A phenylalanine exposed on a strand, with a tryptophan and several charged side chains nearby, marks the site on this target, a DUF930 domain-containing protein from Paludibacterium paludis. The binder is a 90-residue helical minibinder. Every structure and outcome here is computed, and no binding has been measured.

Target sequence: MQTVLWKSVMTTVLIGITALAHADEPVKLSEAQQKRVDAAIARLKSAEDRATASAWSTAKKAAEILCGPASLRAAKKQDPSVDKVFLGDNSTESLKLVSAGRLEGRGSMRTRKGWRDMTFVCTLNPMSGKTVRVAITPTR

Starting binder sequence: SEEARAQERERRRLARRLEELQERFDDASARFEDSHAVQEFLYNDQRELEAFLELIRRGGVTDPAEGLRQAREALEELEREVARLEAAAA

A model of the two together, with the target as the first chain:
Amino acid sequence: MQTVLWKSVMTTVLIGITALAHADEPVKLSEAQQKRVDAAIARLKSAEDRATASAWSTAKKAAEILCGPASLRAAKKQDPSVDKVFLGDNSTESLKLVSAGRLEGRGSMRTRKGWRDMTFVCTLNPMSGKTVRVAITPTR
Amino acid sequence: SEEARAQERERRRLARRLEELQERFDDASARFEDSHAVQEFLYNDQRELEAFLELIRRGGVTDPAEGLRQAREALEELEREVARLEAAAA
């Protein structure tokens, strides 16, 4: 469940100003990528999770749905204790869809010693909708 | 001053409660793989509250009393949300 009361008081103005998404022409996902994203959102078990994911930006959808599994595998290759990865944060600047083939950003990974911050580059194949690779660089 | 000392004591109480909440969140999220998106929002909100409490400690907030009130409200909401996650993970 979202923390509506806290965010509504402090961030309602930001959410209610939907024009913020139109500063530049957004990069679009390919048809194959969009189909994978839409299918993954539809499979989420709860209506709350579906609503939350549907409201994500294109960059966030690409990060969580297209890049997520590969990012966990890449993180485990560096540190086998990693069991959770979050791509991006609440800042609009935390993720950038550079093109349908490339997503860049920062995130967090949970290790045996706690959470670590990192940056990542996710290389995508727009024709197949598959993720080619994710490169992770720990930052803290 | 007595006011500043009382504010710092309250900040420390909230910071300790948040640390305890973060441990509860880590345990519950390890047991419950469903609701990745909800878990991510809760994680990021905890991180933001942690940073805000640190900003108060450093004197970076112009109205610390109002900041602490807002932090307490945010913490209470996060505690309710983590409790829901724990119930789902049981």

That phenylalanine is the target's Phe86, and the binder's second helix lies across it. Each trial makes one or more substitutions in the binder and is compared with the baseline, the highest-ranking design up to that point. Substitutions are carried forward only when they improve on it.

Problem 1. How does p.Tyr43Val, in helix 2, compare with the starting design?

Solution. It ranks far worse and is dropped. The binder's Tyr43 rests against the target's Phe86, Ser108 and Trp115 and hydrogen bonds to Ser108. With valine, no reliable complex is predicted. A short, branched side chain probably cannot cover the aromatic patch as a ring does.

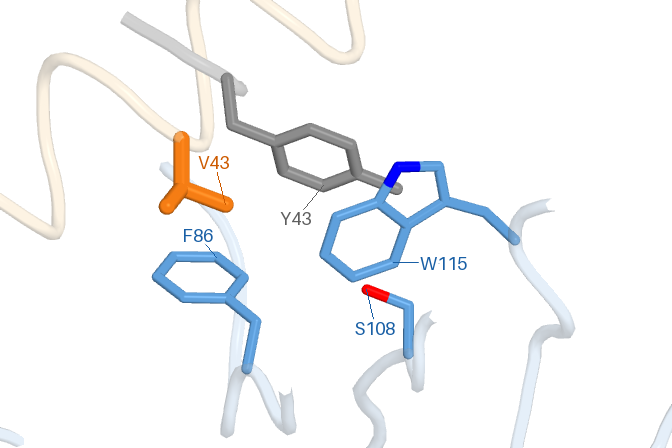
The p.Tyr43Val substitution beside the target's Phe86, Ser108 and Trp115, with the old side chain gray, the new one orange and target residues blue. The close-ups each come from a single predicted structure, whose polar contacts are dashed; the text counts only contacts that most of the models share.

Problem 2. What comes of p.Ala30Arg + p.Tyr43Phe + p.Arg47Glu, in helices 1 and 2?

Solution. The calculation strongly disfavors the set and cannot place the binder with confidence. In the baseline, Ala30 only grazes the target's Arg110, Tyr43 hydrogen bonds to its Ser108, and Arg47 forms a salt bridge with its Asp117. Phenylalanine keeps the ring without the hydroxyl, while glutamate would bring acid up to acid. That charge reversal is a plausible cause, though it is not tested alone.

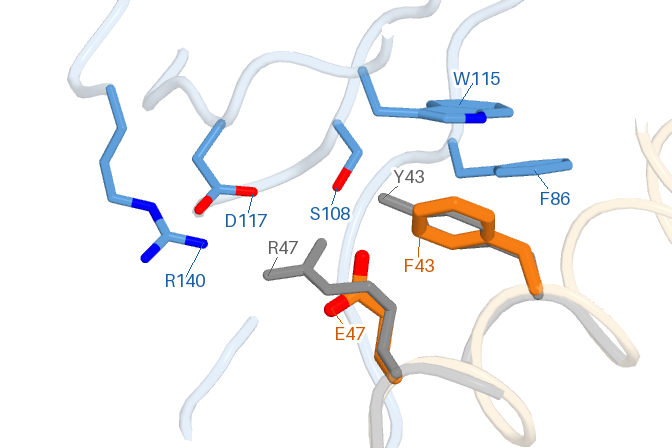
The p.Tyr43Phe + p.Arg47Glu substitutions, laid onto the earlier pose, with the target's Phe86, Ser108, Trp115, Asp117 and Arg140.

Problem 3. Where does p.Asp26His + p.Ser35Lys + p.Glu81Thr rank, with changes in helix 1, the following loop and helix 3?

Solution. It ranks far worse, with no dependable binding mode. The binder's Asp26 hydrogen bonds to the target's Trp115 and, through backbone, to Arg110. Ser35 just brushes the target's Asp49, and Glu81 lies against its Met1 and Thr3. Histidine may be a poor replacement for a carboxylate that accepts tryptophan's hydrogen bond, but any of the three could contribute.

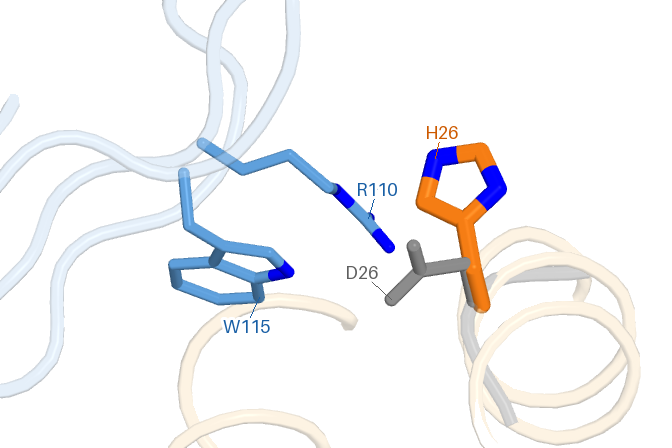
The p.Asp26His substitution, laid onto the earlier pose, near the target's Arg110 and Trp115.

Problem 4. How does p.Ser29Val + p.Asp45Tyr, in helices 1 and 2, fare?

Solution. The pair is heavily disfavored, and the binder's placement becomes uncertain. Ser29 hydrogen bonds to the target's Arg110, and Asp45 to its Thr3 and Asn90. Valine has no hydroxyl and tyrosine is much bulkier than aspartate, so either could disrupt these polar links.

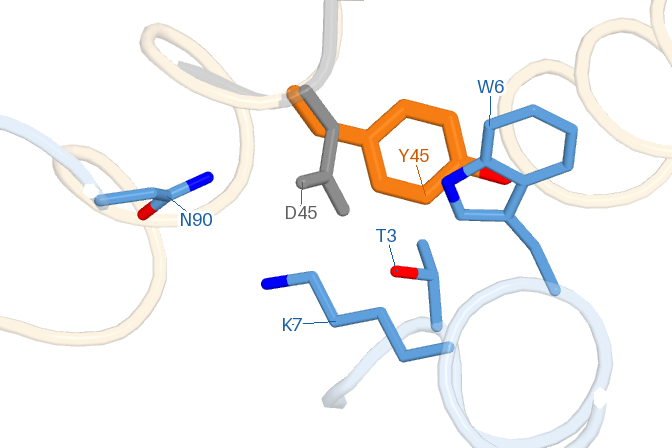
The p.Asp45Tyr substitution, laid onto the earlier pose, among the target's Thr3, Trp6, Lys7 and Asn90.

Problem 5. What is the effect of p.Tyr43Arg + p.Gln70Asn + p.Glu81Gly, in helices 2 and 3?

Solution. This variant ranks far worse and yields no trustworthy complex. Arginine puts a flexible, charged chain where Tyr43 covers the target's Phe86 and Trp115. Gln70 hardly reaches the target's Met10, while glycine at 81 removes the side chain next to its Met1 and Thr3 and may loosen the helix. Losing the ring fits trial 1, but is not isolated here.

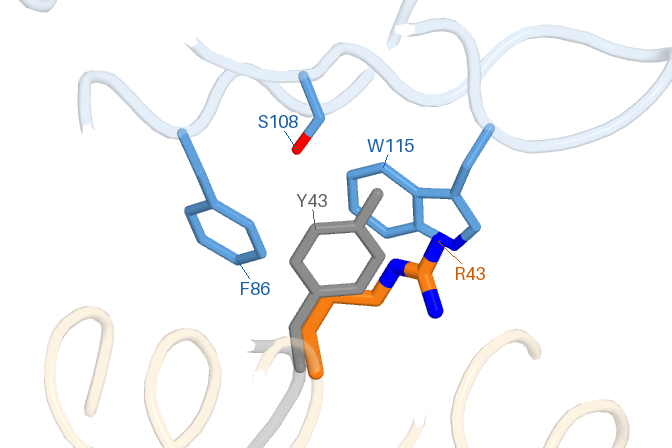
The p.Tyr43Arg substitution beside the target's Phe86, Ser108 and Trp115.

Problem 6. Does p.Asp26Val + p.Gln39Met, in helices 1 and 2, improve on the baseline?

Solution. No, it ranks far worse, and the model settles on no clear arrangement. The binder's Asp26 hydrogen bonds to the target's Trp115, and Gln39 to its Lys84. Both replacements are nonpolar and unlikely to keep those bonds, so the pair does not reveal which matters more.

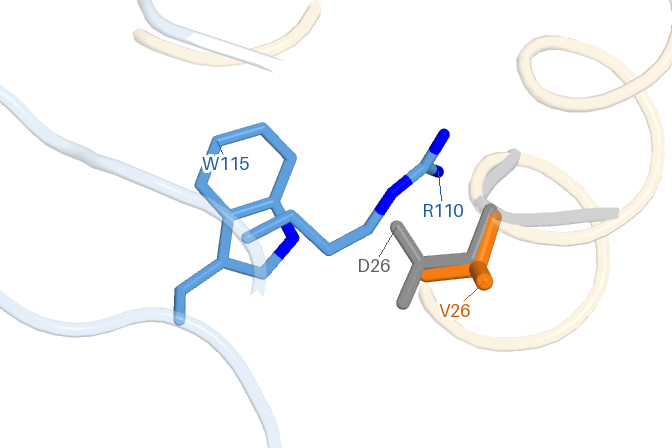
The p.Asp26Val substitution, laid onto the earlier pose, near the target's Arg110 and Trp115.

Problem 7. How does p.Glu33Lys + p.Asn44Tyr + p.Glu48Asp, in the first loop and helix 2, compare?

Solution. It ranks about the same, so the baseline stays. Asn44 touches only the target's Asp89, whereas Tyr44 also reaches Phe86 and Gly88 and hydrogen bonds to Ser108 and the Gly88 backbone. However, the binder's Tyr43 loses its own bond to Ser108, and the shorter Asp48 gives up the bond to the target's Asn90. Lys33 loses a faint contact with the target's Lys84. Gains and losses appear to cancel.

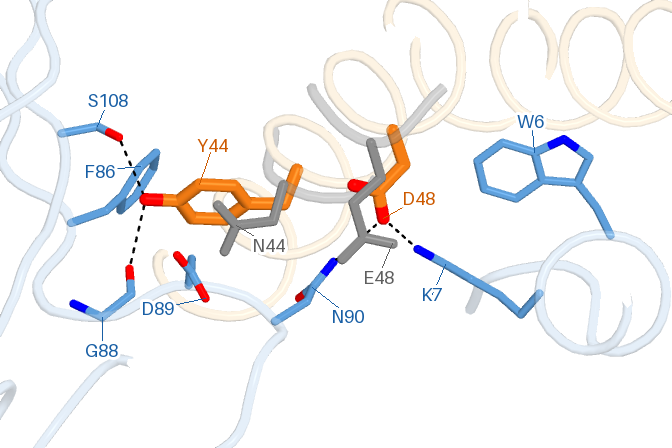
The p.Asn44Tyr + p.Glu48Asp substitutions with the target's Phe86, Gly88, Asp89, Asn90 and Ser108.

Problem 8. What does p.Glu48Pro do in helix 2?

Solution. It is strongly disfavored by the calculation, which finds no convincing complex. The binder's Glu48 leans on and hydrogen bonds to the target's Asn90. Trial 7 loses that bond without an overall penalty, so the likelier problem is proline itself, which lacks a backbone NH and can distort the main interface helix.

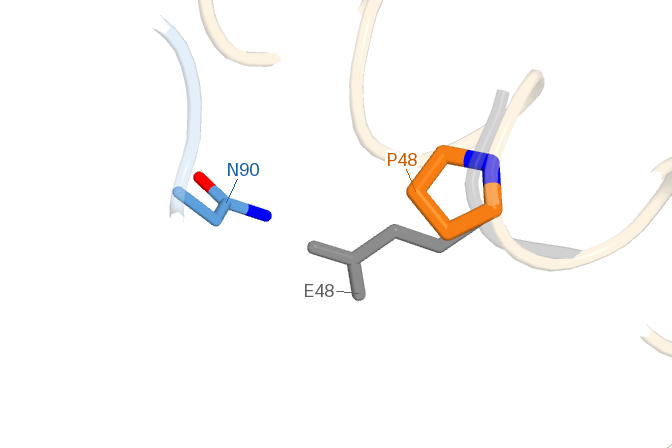
The p.Glu48Pro substitution, laid onto the earlier pose, beside the target's Asn90.

Problem 9. Where does p.Ala30Arg + p.Ala37Val, in helices 1 and 2, rank?

Solution. It ranks better, and both substitutions enter the baseline. Where Ala30 scarcely meets the target's Arg110, Arg30 lies along it despite their like charges and forms a salt bridge with the target's Asp83. Ala37 touches only the target's Trp56, while the larger Val37 adds Asp49 and Thr52, apparently filling spare room. Either change could supply the gain. Arg30 now looks an unlikely culprit in trial 2.

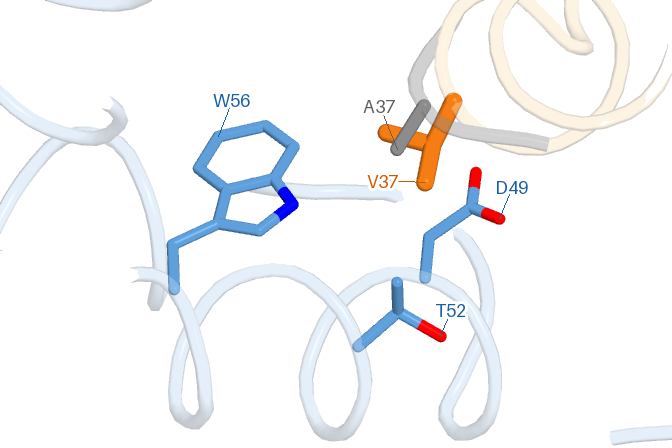
The p.Ala37Val substitution against the target's Asp49, Thr52 and Trp56.

Problem 10. What follows from p.Asp45Leu + p.Phe52Glu, both in helix 2?

Solution. The variant ranks far worse and is discarded. In this baseline, Asp45 sits against the target's Thr3 and Trp6, forms a salt bridge with Lys7 and hydrogen bonds to Asn90. Leu45 touches only the target's Leu5. The binder's Phe52 covers the target's Met10 and Val13, but Glu52 finds no lasting partner, and the binder moves. Each substitution seems to offer the opposite chemistry to what its neighbors need.

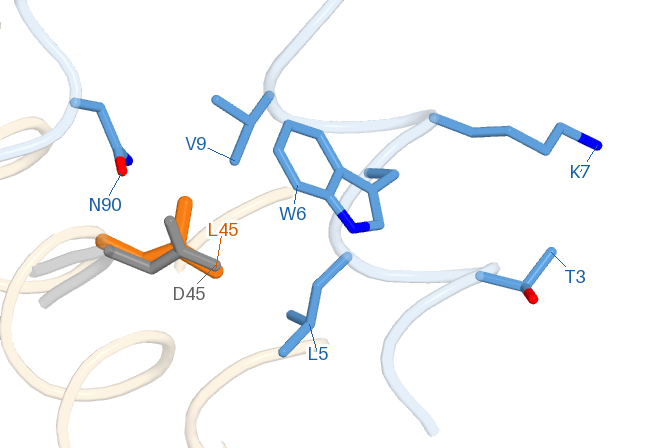
The p.Asp45Leu substitution among the target's Thr3, Leu5, Trp6, Lys7 and Asn90.

Problem 11. How is p.His36Phe + p.Val61Leu, in helix 2 and the loop after it, judged?

Solution. The calculation disfavors it by a wide margin and leaves the binding mode unresolved. The binder's His36 both contacts the target's Phe86 and hydrogen bonds to its Glu64. Phenylalanine offers a ring but no donor for that acid. Val61 has no regular contact with the target, which points toward position 36, although an effect on the binder's fold remains possible.

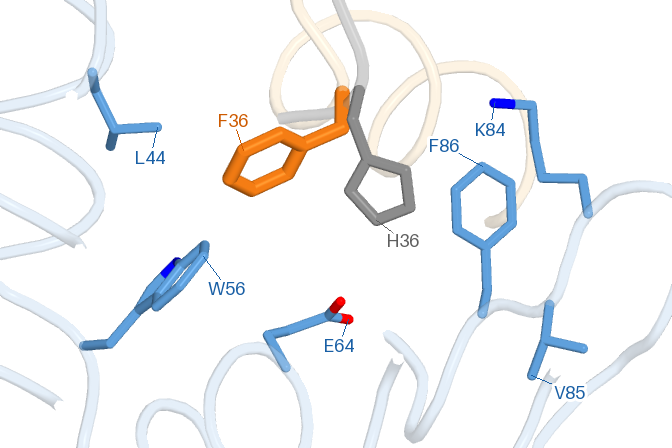
The p.His36Phe substitution near the target's Trp56, Glu64, Lys84 and Phe86.

Problem 12. What happens with p.Glu40Asn, in helix 2?

Solution. It ranks far better and is carried forward. Glu40 forms a salt bridge with the target's Lys60 but also sits close to its negatively charged Glu64. Asn40 hydrogen bonds to both and keeps the contact with the target's Phe86, while the binder's Val37 gains the target's Leu44. A neutral amide can donate and accept hydrogen bonds, so it probably serves both charges while removing the repulsion.

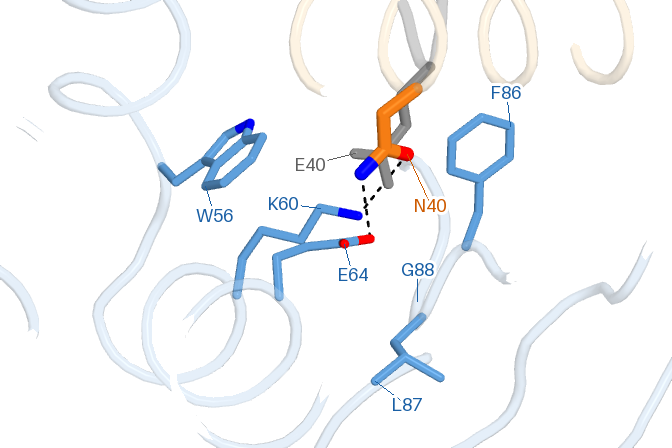
The p.Glu40Asn substitution with the target's Lys60, Glu64 and Phe86.

Problem 13. How does p.Tyr43Leu, in helix 2, compare with this baseline?

Solution. It ranks far worse, and no credible complex emerges. Tyr43 still spans the target's Phe86, Ser108 and Trp115. Leucine is hydrophobic and longer than valine, yet it fails too, suggesting that this patch calls for a flat aromatic ring.

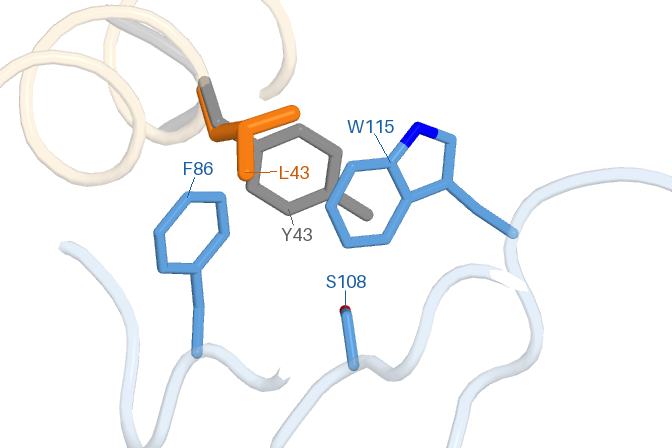
The p.Tyr43Leu substitution, laid onto the earlier pose, beside the target's Phe86, Ser108 and Trp115.

Problem 14. What is the result of p.Phe41Met + p.Phe52Tyr, both in helix 2?

Solution. The pair is sharply disfavored, and the binder cannot be positioned reliably. Its Phe41 rests on the target's Thr3, Lys7 and Thr52, and its Phe52 on the target's Met10, Val13 and Leu14. Methionine gives up a ring, and tyrosine brings a hydroxyl to a greasy surface. Both changes are mild, and the contacts do not explain so large a fall.

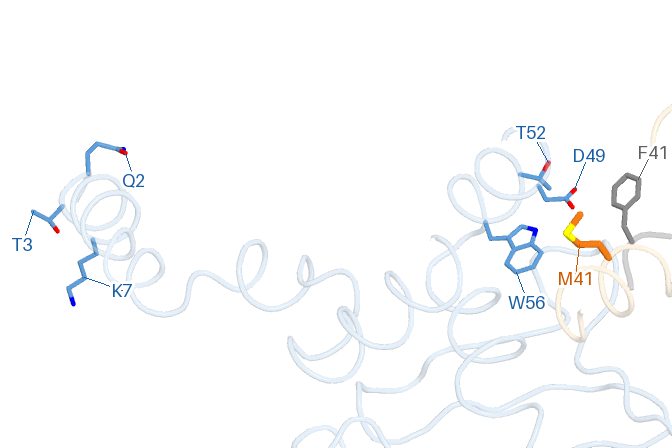
The p.Phe41Met substitution among the target's Thr3, Lys7, Asp49, Thr52 and Trp56.

Problem 15. How does p.Asn44His + p.Glu81Phe + p.Arg84Lys, in helices 2 and 3, rank?

Solution. It ranks far worse. His44 keeps the contact with the target's Asp89 and adds Phe86 and a hydrogen bond to the Gly88 backbone. Phe81 removes an acid from beside the target's Glu48, and position 84 stays out of contact. But the binder shifts: despite new contacts elsewhere, its Arg47 and Glu48 lose hydrogen bonds to the target's Ser108 and Asn90, respectively. The rearrangement may outweigh the local gains.

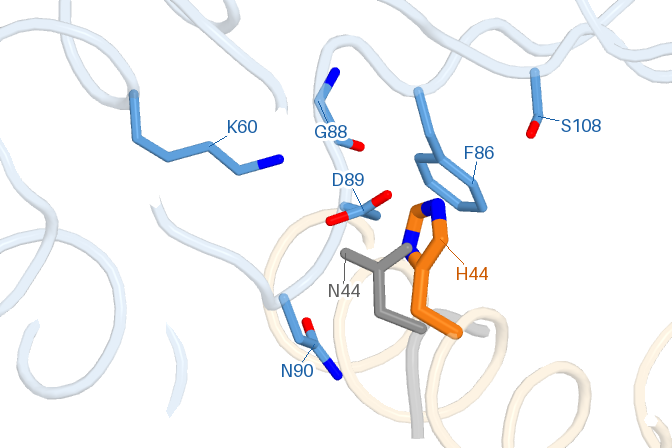
The p.Asn44His substitution near the target's Phe86, Gly88, Asp89, Asn90 and Ser108.

Problem 16. What comes of p.Val38Ile + p.Phe41Arg + p.Tyr43Phe, all in helix 2?

Solution. The calculation favors the set, and all three join the baseline. Arg41 trades contacts with the target's Thr3, Lys7 and Thr52 for a salt bridge with the target's Glu48. Ile38 only skims that glutamate, which Val38 rests on, and the binder shifts. Phe43 still covers the target's Phe86, Ser108 and Trp115, so the tyrosine hydroxyl is dispensable here. The salt bridge may drive the gain, though it is not isolated. With Arg30 and Phe43 both accepted, p.Arg47Glu becomes the leading suspect in trial 2.

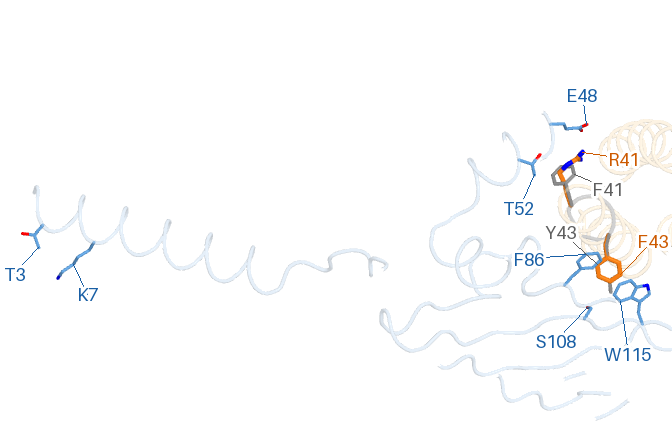
The p.Tyr43Phe + p.Phe41Arg substitutions with the target's Glu48, Thr52, Phe86, Ser108 and Trp115.

Problem 17. Does p.His36Tyr + p.Asn44His, in helix 2, improve on the baseline?

Solution. No, it ranks far worse. Like His36, Tyr36 touches the target's Phe86 and hydrogen bonds to its Glu64. His44 adds a bond to the target's Gly88 backbone, and the binder's Gln39 gains one to the target's Lys84. These contacts do not account for the drop. His44 has appeared in two poor variants, but never alone.

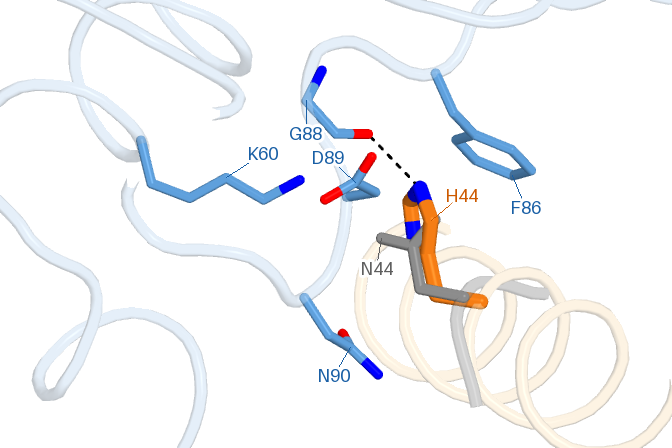
The p.Asn44His substitution near the target's Lys60, Phe86, Gly88, Asp89 and Asn90.

Problem 18. How does p.Gln39Asn + p.Glu48Asp + p.Arg84Ala, in helices 2 and 3, fare?

Solution. It ranks worse and is set aside. Asn39 loses a marginal contact with the target's Lys84, while Asp48 keeps the hydrogen bond to its Asn90. In this baseline, the binder's Arg84 forms a salt bridge with the target's Glu48, which alanine cannot do. That loss is the likeliest cost, despite new links from the binder's Glu33 and His36 to the target's Arg110 and Lys84.

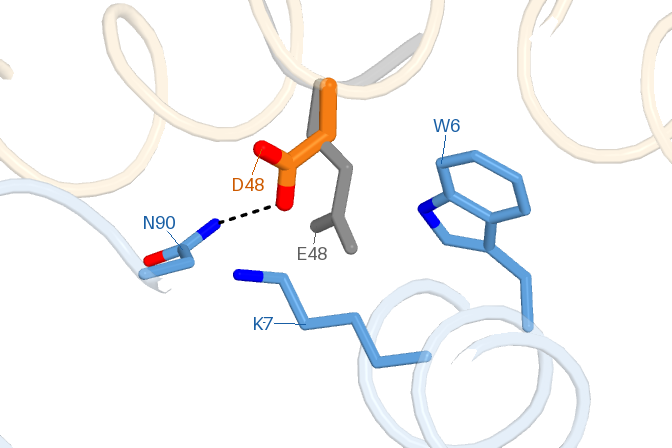
The p.Glu48Asp substitution beside the target's Trp6, Lys7 and Asn90.

Problem 19. Where does p.Ser29Phe + p.Arg30Tyr + p.Glu48Asn, in helices 1 and 2, rank?

Solution. It is disfavored by the calculation, so the baseline holds. Phe29 exchanges serine's hydrogen bond to the target's Arg110 for contact with Phe86, Arg110 and Trp115. Tyr30 loses the salt bridge with the target's Asp83, and Asn48 touches its Asn90 without hydrogen bonding. The binder shifts, and its Ser35 gains a bond to the target's Asp49. The added packing apparently does not repay the lost polar links.

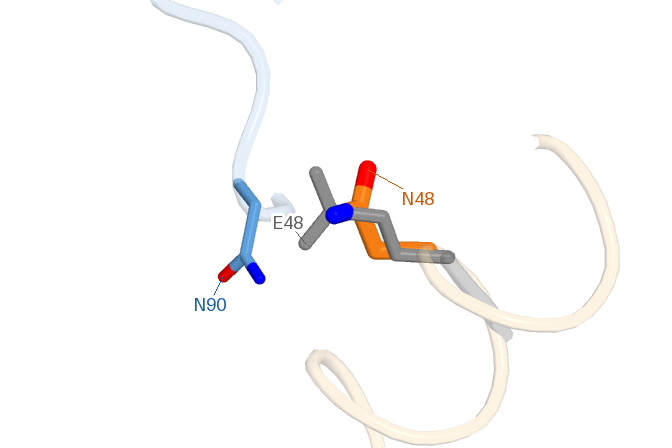
The p.Glu48Asn substitution beside the target's Asn90.

The best design overall comes from trial 16 and carries p.Ala30Arg + p.Ala37Val + p.Val38Ile + p.Glu40Asn + p.Phe41Arg + p.Tyr43Phe. It ranks far better than the start, and its interface is predicted with confidence.

Final binder sequence: SEEARAQERERRRLARRLEELQERFDDASRRFEDSHVIQNRLFNDQRELEAFLELIRRGGVTDPAEGLRQAREALEELEREVARLEAAAA

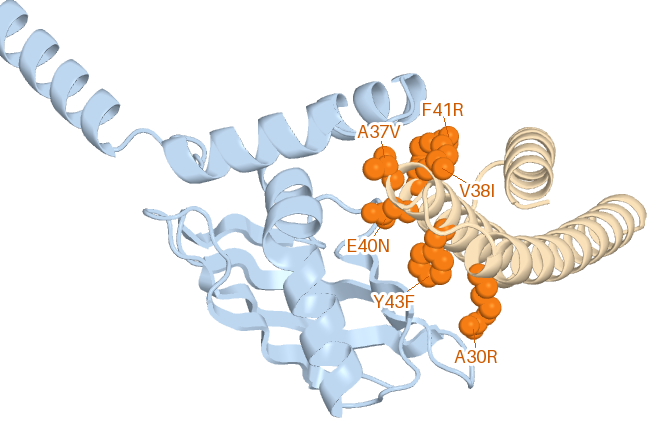
The whole final complex, with the target pale blue, the binder pale orange and side chains that differ from the start as orange spheres.

The predictions favor an aromatic ring, tyrosine or phenylalanine, at binder position 43 over the target's Phe86 and Trp115, and a neutral amide at 40 between the target's Lys60 and Glu64. These preferences have the firmest support, from single substitutions. Combined trials also favor a small hydrophobic side chain such as valine at 37 against the target's Trp56, and histidine at 36 beside its Glu64.

Around this center, the favored design matches charge and polarity. The binder's Arg30 pairs with the target's Asp83, Arg47 with its Asp117, and Arg41 and Arg84 with its Glu48. The binder's Asp26 and Ser29 hydrogen bond to the target's Trp115 and Arg110, and its Asp45 and Glu48 to the target's Asn90.

The predictions argue against valine or leucine at binder position 43, an acid at 40 and proline at 48. With less certainty, they disfavor an acid at 47, histidine at 44, replacing Phe52, and trading the polar side chains at 26, 29 and 45 for nonpolar or bulky ones. Extra contacts alone do not ensure a better rank.